Substitutions in a nanobody against a ubiquitin-like protein

The target is a ubiquitin-like domain-containing protein from Eubacteriales, possibly just one domain of it: MNRERAVIYFTMRLKNGKKREVDLDVPLTITANELVVGLNSAYHLGINTEDIKHCFLKAENPIALLRGNKTLADYKVMNGTRITFVEGEQ

The starting nanobody, numbered sequentially along its chain, is: EVQLVESGGGLVQPGGSLRLSCVGSGRLSLILYTGWYRQAPGQEPEFLARIVGLGYTKYADSVKGRFTISRDLAKSTVYLQMDYLKPEDTAVYYCNADTFGRSEPAWGQGTQVTVSS

Folding the sequences together gives this model.
Amino acid sequence: MNRERAVIYFTMRLKNGKKREVDLDVPLTITANELVVGLNSAYHLGINTEDIKHCFLKAENPIALLRGNKTLADYKVMNGTRITFVEGEQ
Amino acid sequence: EVQLVESGGGLVQPGGSLRLSCVGSGRLSLILYTGWYRQAPGQEPEFLARIVGLGYTKYADSVKGRFTISRDLAKSTVYLQMDYLKPEDTAVYYCNADTFGRSEPAWGQGTQVTVSS
Repeated sequence: MNRERAVIYFTMRLKNGKKREVDLDVPLTITANELVVGLNSAYHLGINTEDIKHCFLKAENPIALLRGNKTLADYKVMNGTRITFVEGEQ
Repeated sequence: EVQLVESGGGLVQPGGSLRLSCVGSGRLSLILYTGWYRQAPGQEPEFLARIVGLGYTKYADSVKGRFTISRDLAKSTVYLQMDYLKPEDTAVYYCNADTFGRSEPAWGQGTQVTVSS
């Protein structure tokens, strides 16, 4: 499990009505906060991470709000987990 | 695919300071984090620090307060500022980077830091 990674489905729903979906291979040892910040940086999501306590991503399979300092493994993120960002809801 | 080169190591007296640099090249667009590890002979590598995005950082307890990780995006460089160095900090220091891709993390070749009176 330590070097475990999972392929997740990352969905971005943008204000212009466009939808982007990508498959991402992520390490399960990072925290939810690190995932939020990393995705924000990589995909220019416009999340204000200066207030990280209020930042999250929605997950399905399993259903969770990914936030804080728990790891993706702690949240039981696995191959096929769907993670969704909706512009304007952060 | 990501290539990393460390520099800035050397010999320093106890209580001194060094700044290590990690310059990245190649496919940098999906880097998740860049971090620093060190390894003394006969020991497992020890995590020191990592940085995500513009400035979200994590430190090992053993170096918190003495080491600072930072980055310069324009230079594709991540730094490790090391202050109040002790002989126990003697090791080879490695930077690494992980990505949202499917590869194992990239590692540099390491830079020697020796803290000795």

Every structure and binding outcome here is predicted by computation, not measured.

In the starting binder, R50 of CDR2 forms a salt bridge with target E34, and G101 of CDR3 makes a backbone hydrogen bond to target R5. Does R50->H/G101->N gain or lose affinity?

Result: It loses a great deal of predicted affinity, and no reliable pose emerges. Histidine, shorter than arginine and mostly uncharged, probably cannot keep the salt bridge, though N101 may share the blame.

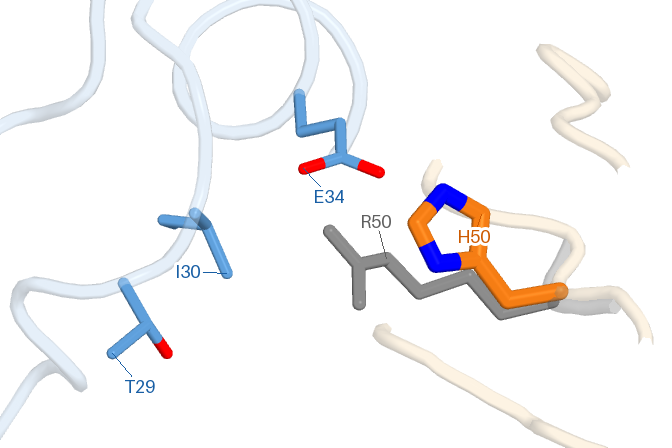
R50->H overlaid on the earlier pose near target T29, I30 and E34, with the old side chain gray, the new one orange and target residues blue. Throughout, dashed lines are the polar contacts of just the one model drawn; the text follows the consensus of the predictions, so the two can differ.

Binder Y56, in CDR2, rests against target N33, E34 and V37 and hydrogen-bonds to N33 and N69. Binder R102, in CDR3, leans on target D25. What's the verdict on Y56->F/R102->S?

Result: Neutral. Predicted binding is about the same, so the starting design stays. F56 gives up the hydrogen bonds but keeps the packing and reaches target I52. Binder S102 and S103 replace T99 in backbone hydrogen bonding to target R5, and binder D98 meets target P27. Gains and losses may cancel.

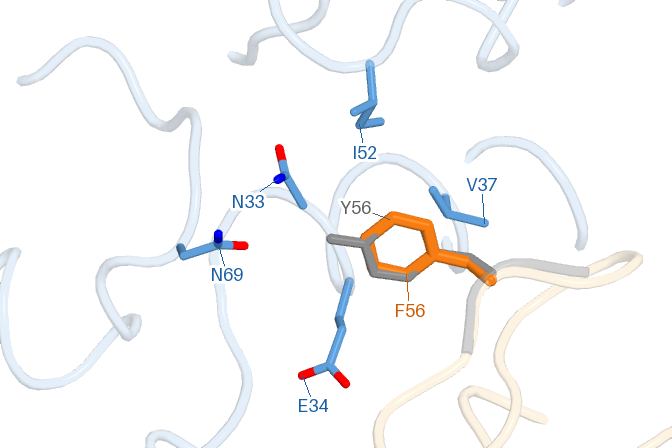
Y56->F beside target N33, E34, V37, I52 and N69.

Binder Y56 lies on the target's helix, and G101 bonds to target R5. How does Y56->R/G101->A affect recognition?

Result: Predicted recognition suffers badly, and the binder cannot be placed with confidence. Arginine may be a poor substitute for a flat ring against target V37, but the alanine's effect cannot be separated.

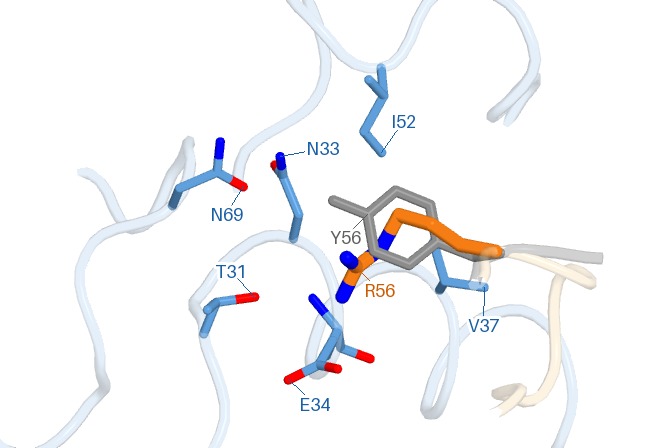
Y56->R overlaid on the earlier pose near target N33, E34 and V37.

Binder L32, in CDR1, contacts target P27 and I30, while D98, in CDR3, forms a salt bridge with target R5. What does L32->S/D98->E do to the interaction?

Result: It loosens the modelled interaction. E98 keeps the bridge, but S32 makes no lasting contact, and binder F100 loses target L24 and its backbone bond to D25. Binder I31 gains target S41 and A42, and Y33 bonds to target E34's backbone. Those gains apparently cannot offset the lost grip.

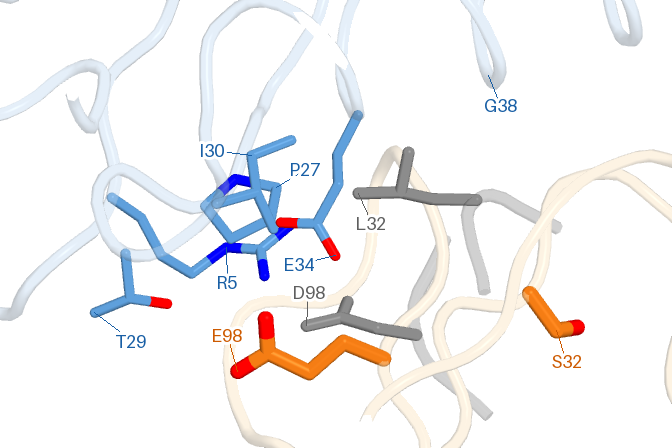
L32->S/D98->E near target R5, P27, I30 and E34.

Take binder L32 and D98 again, with their nonpolar contact and salt bridge. Would you estimate that L32->F/D98->L improves, impairs or maintains predicted binding?

Result: It severely impairs predicted binding, leaving no dependable pose. Leucine cannot pair with target R5's charge, and phenylalanine may crowd the spot beside P27 and I30.

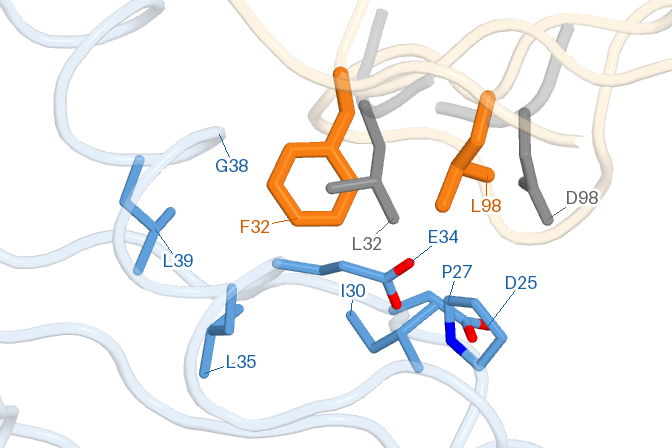
L32->F/D98->L near target D25, P27, I30 and E34.

Binder F100, in CDR3, nestles among target L24, V26, G38, L39 and A42, and its backbone bonds to that of target D25. Its neighbour G101 bonds to target R5. Does F100->D/G101->F gain or lose affinity?

Result: Predicted affinity falls sharply, and the placement becomes uncertain. Putting a charge in the hydrophobic pocket between strand and helix is probably costly, and a ring one position along evidently does not rescue it.

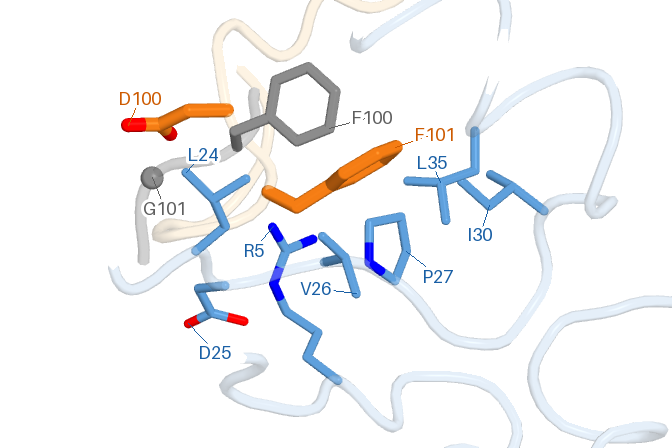
F100->D/G101->F overlaid on the earlier pose near target R5, L24, D25 and V26.

Binder L32 touches target P27 and I30, and V52, in CDR2, sits against target E34 and V37. What's the verdict on L32->E/V52->I?

Result: Very unfavourable, with much weaker predicted binding and no settled pose. Glutamate brings a charge to a nonpolar patch near the acidic target E34, a plausible cause, although isoleucine's extra carbon may also matter.

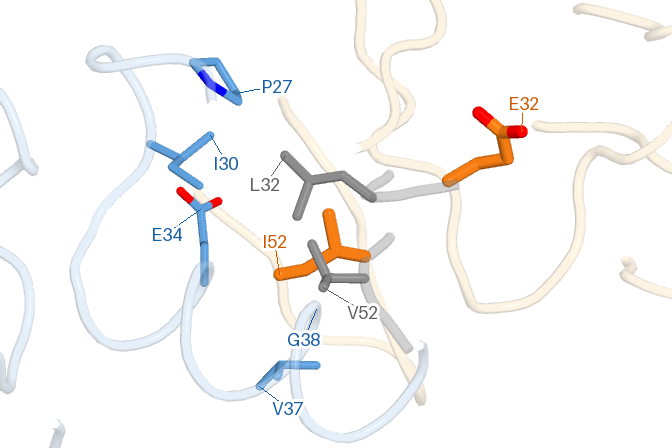
L32->E/V52->I near target P27, I30, E34 and V37.

Binder L32 covers target P27 and I30, and R50 pairs with target E34. How does L32->H/R50->Y affect recognition?

Result: Recognition suffers heavily in the prediction, which finds no trustworthy pose. Histidine is more polar than leucine and tyrosine has no positive charge, so both contacts may be weakened together.

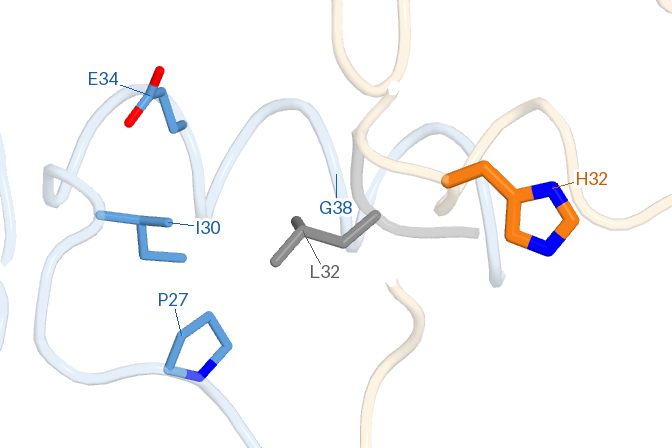
L32->H overlaid on the earlier pose near target P27, I30, E34 and G38.

Binder V52 meets the target helix at E34 and V37, while S103, in CDR3, has no consistent contact. What does V52->W/S103->P do to the interaction?

Result: It greatly loosens the predicted interaction, and the pose is unresolved. Tryptophan may be too big for valine's space, or proline may distort the loop.

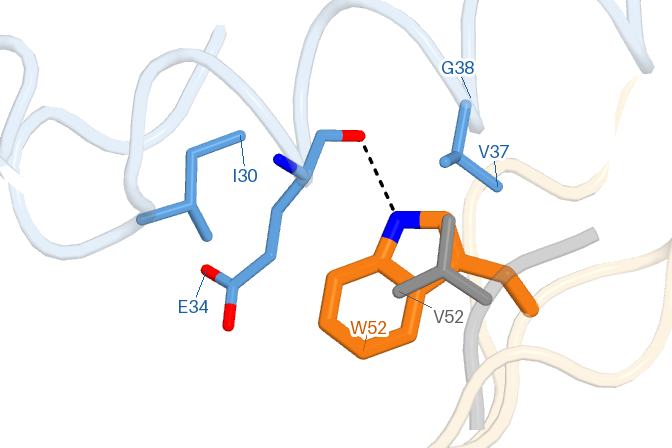
V52->W near target I30, E34, V37 and G38.

In CDR3, binder T99 makes a backbone hydrogen bond to target R5, and R102 lies against target D25. Does T99->S/R102->S improve, impair or maintain predicted binding?

Result: Predicted binding improves, and this variant becomes the best design so far. S99 only grazes target R5 and D25, while S102 and S103 make backbone hydrogen bonds to R5. Binder D98 gains target P27, and F100 gains target L35. Smaller side chains may let the loop settle closer. Most of these contacts also appear in the neutral Y56->F/R102->S variant, so they do not fully explain the gain.

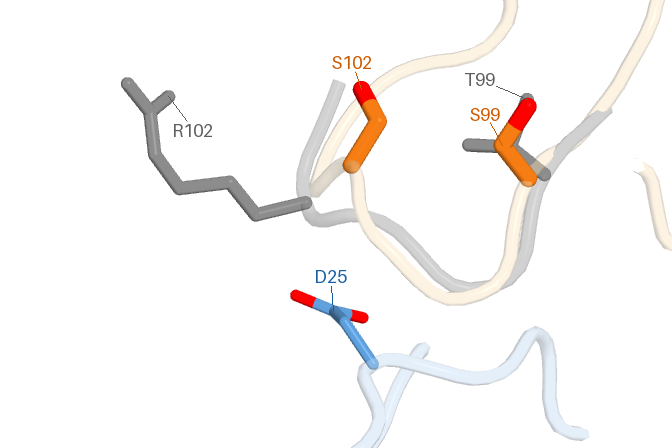
T99->S/R102->S near target D25.

With both serines carried forward, binder Y56 hydrogen-bonds to target N33 and contacts N33, E34 and V37, while G101 now has no stable contact. Does Y56->F/G101->T gain or lose affinity?

Result: It gains predicted affinity and becomes the best design so far, so both substitutions are kept. F56 retains the packing without the hydrogen bond, which suggests that the ring matters more than the hydroxyl. T101 makes no steady contact either. The contacts do not explain the improvement, and neither substitution can take the credit alone.

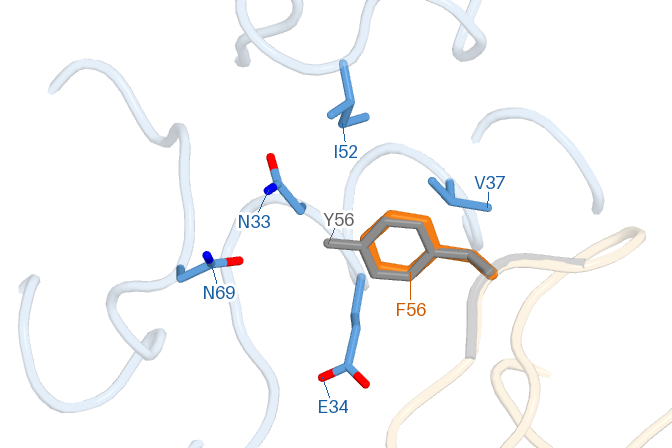
Y56->F beside target N33, E34, V37, I52 and N69.

In this design, binder L32 still meets target P27 and I30, and D98 bridges to target R5 while touching P27. What's the verdict on L32->W/D98->Q?

Result: Strongly unfavourable. Predicted binding is far weaker, with no convincing pose. Glutamine removes the charge facing R5, and tryptophan probably fits leucine's place poorly.

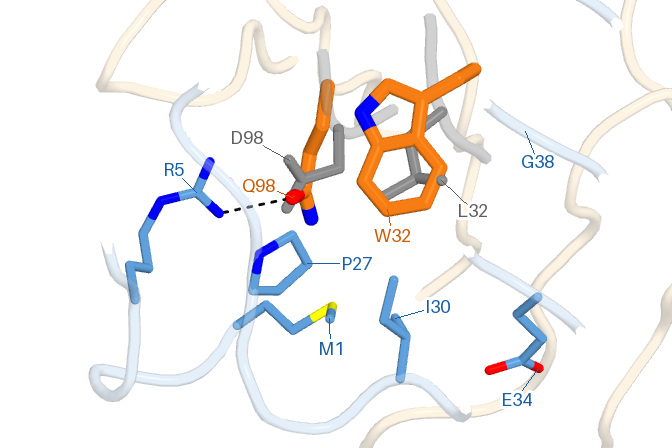
L32->W/D98->Q near target R5, P27, I30 and E34.

In CDR2, binder G53 just brushes target V37 and S41, and F56 lies over target N33, E34 and V37. How does G53->Y/F56->V affect recognition?

Result: Predicted recognition is far poorer, and no pose is well supported. Tyrosine may collide with the helix where glycine leaves room, while valine would cover less of it than phenylalanine.

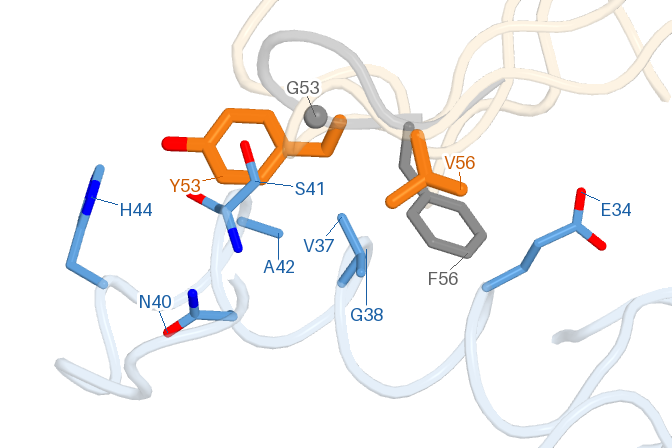
G53->Y/F56->V overlaid on the earlier pose near target E34, V37 and S41.

Binder Y33, in CDR1, rests on target I30, and S99 lightly touches target R5 and D25. What does Y33->L/S99->K do to the interaction?

Result: It loosens the modelled interaction greatly. L33 only skims target P27 and I30, and K99 finds no lasting partner. Binder L32 leaves P27 and I30 for target A42, binder L30 loses its contact with target Y43, and F100 picks up target P27. The tyrosine may help hold CDR1 in place, though lysine near target R5 could also be disruptive.

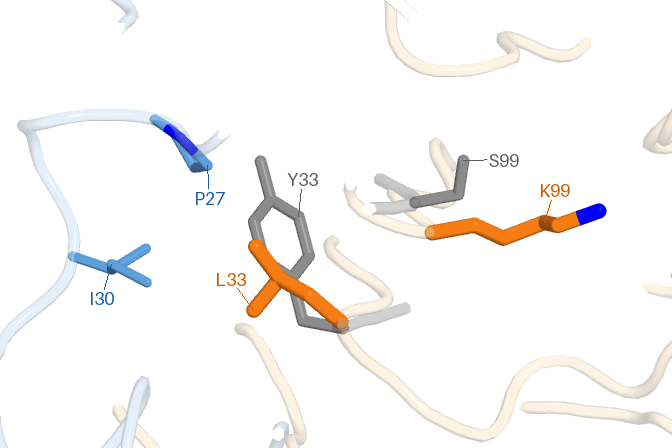
Y33->L/S99->K near target P27 and I30.

Binder D98 pairs with target R5 and touches P27, and F100 fills the pocket lined by target L24, V26, L35, G38, L39 and A42. Does D98->Q/F100->L improve, impair or maintain predicted binding?

Result: It is expected to impair binding by a wide margin. Q98 stays against P27 but offers R5 only a hydrogen bond. L100 keeps the backbone bond to target D25, yet of the pocket it reaches just L39. A lost charge and an underfilled pocket probably both count.

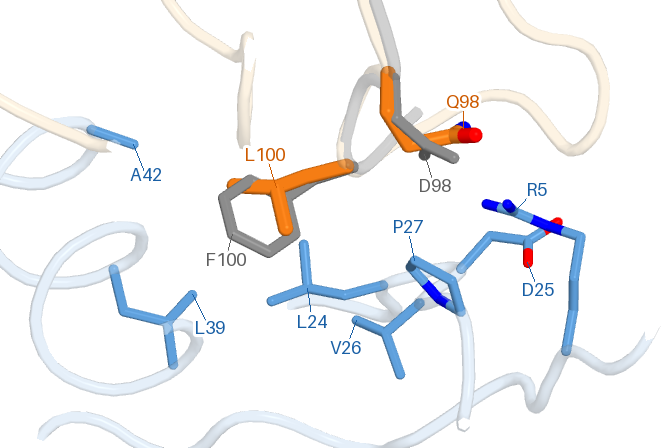
D98->Q/F100->L near target R5, L24, D25, V26 and L39.

Binder R50 forms its salt bridge with target E34, and S102 makes a backbone hydrogen bond to target R5. Does R50->N/S102->N gain or lose affinity?

Result: It loses much of its predicted affinity, and the pose shifts. N50 hydrogen-bonds to E34, binder K58 takes over the salt bridge, and N102 scarcely reaches target R5 and D25. Binder L32 trades target P27 and I30 for A42, L30 leaves target Y43, and F100 gains target P27. A charge supplied from elsewhere apparently does not preserve the fit.

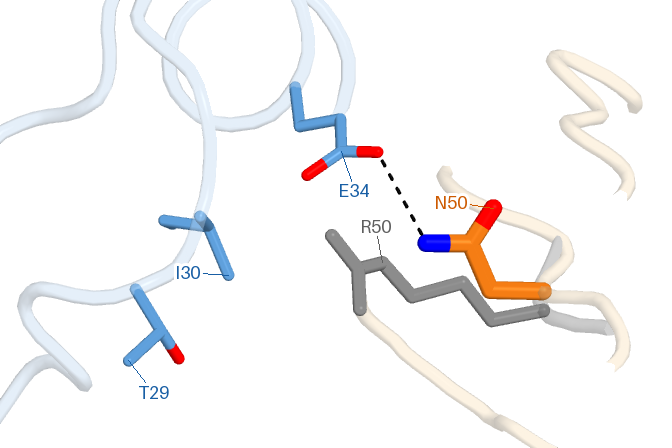
R50->N near target T29, I30 and E34.

Binder Y33 contacts target I30, and G53 sits at the edge of target V37 and S41. What's the verdict on Y33->P/G53->P?

Result: Unfavourable, with far weaker predicted binding and no credible pose. Proline restricts the backbone and removes an amide hydrogen, so it may reshape either loop, besides costing the ring against I30.

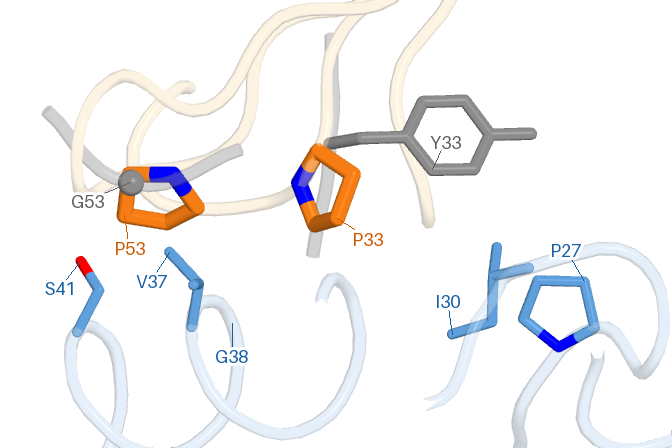
Y33->P/G53->P overlaid on the earlier pose near target P27, I30, V37 and S41.

The best design overall carries Y56->F/T99->S/G101->T/R102->S. It is predicted to bind far better than the start, with a confidently modelled interface: EVQLVESGGGLVQPGGSLRLSCVGSGRLSLILYTGWYRQAPGQEPEFLARIVGLGFTKYADSVKGRFTISRDLAKSTVYLQMDYLKPEDTAVYYCNADSFTSSEPAWGQGTQVTVSS

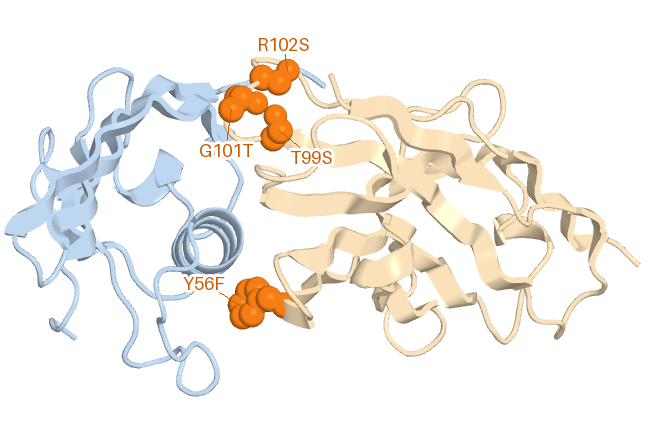
The whole final complex, with the target pale blue, the binder pale orange and side chains that differ from the start as orange spheres.

So what does this target want? The predictions favour a large aromatic side chain at binder position 100, filling the pocket between the target's strand and helix while its backbone pairs with target D25. They favour opposite charges facing target E34 and R5, supplied by binder R50 and D98. Nonpolar contacts complete the interface: binder L32 and Y33 over the target's P27 and I30 patch, L30 against target Y43, and a compact V52 and a ring at 56 along the helix. In CDR3 they favour serines at 99 and 102, with backbone hydrogen bonds from 102 and 103 to target R5, and they accept threonine at 101.

The predictions argue against neutralising binder 50 or 98, shrinking or charging 100, putting polar or bulky residues at 32, enlarging 52 or 53, removing the rings at 33 and 56, and adding prolines to the loops. Every variant changes two positions, so each of these preferences is an inference from paired substitutions.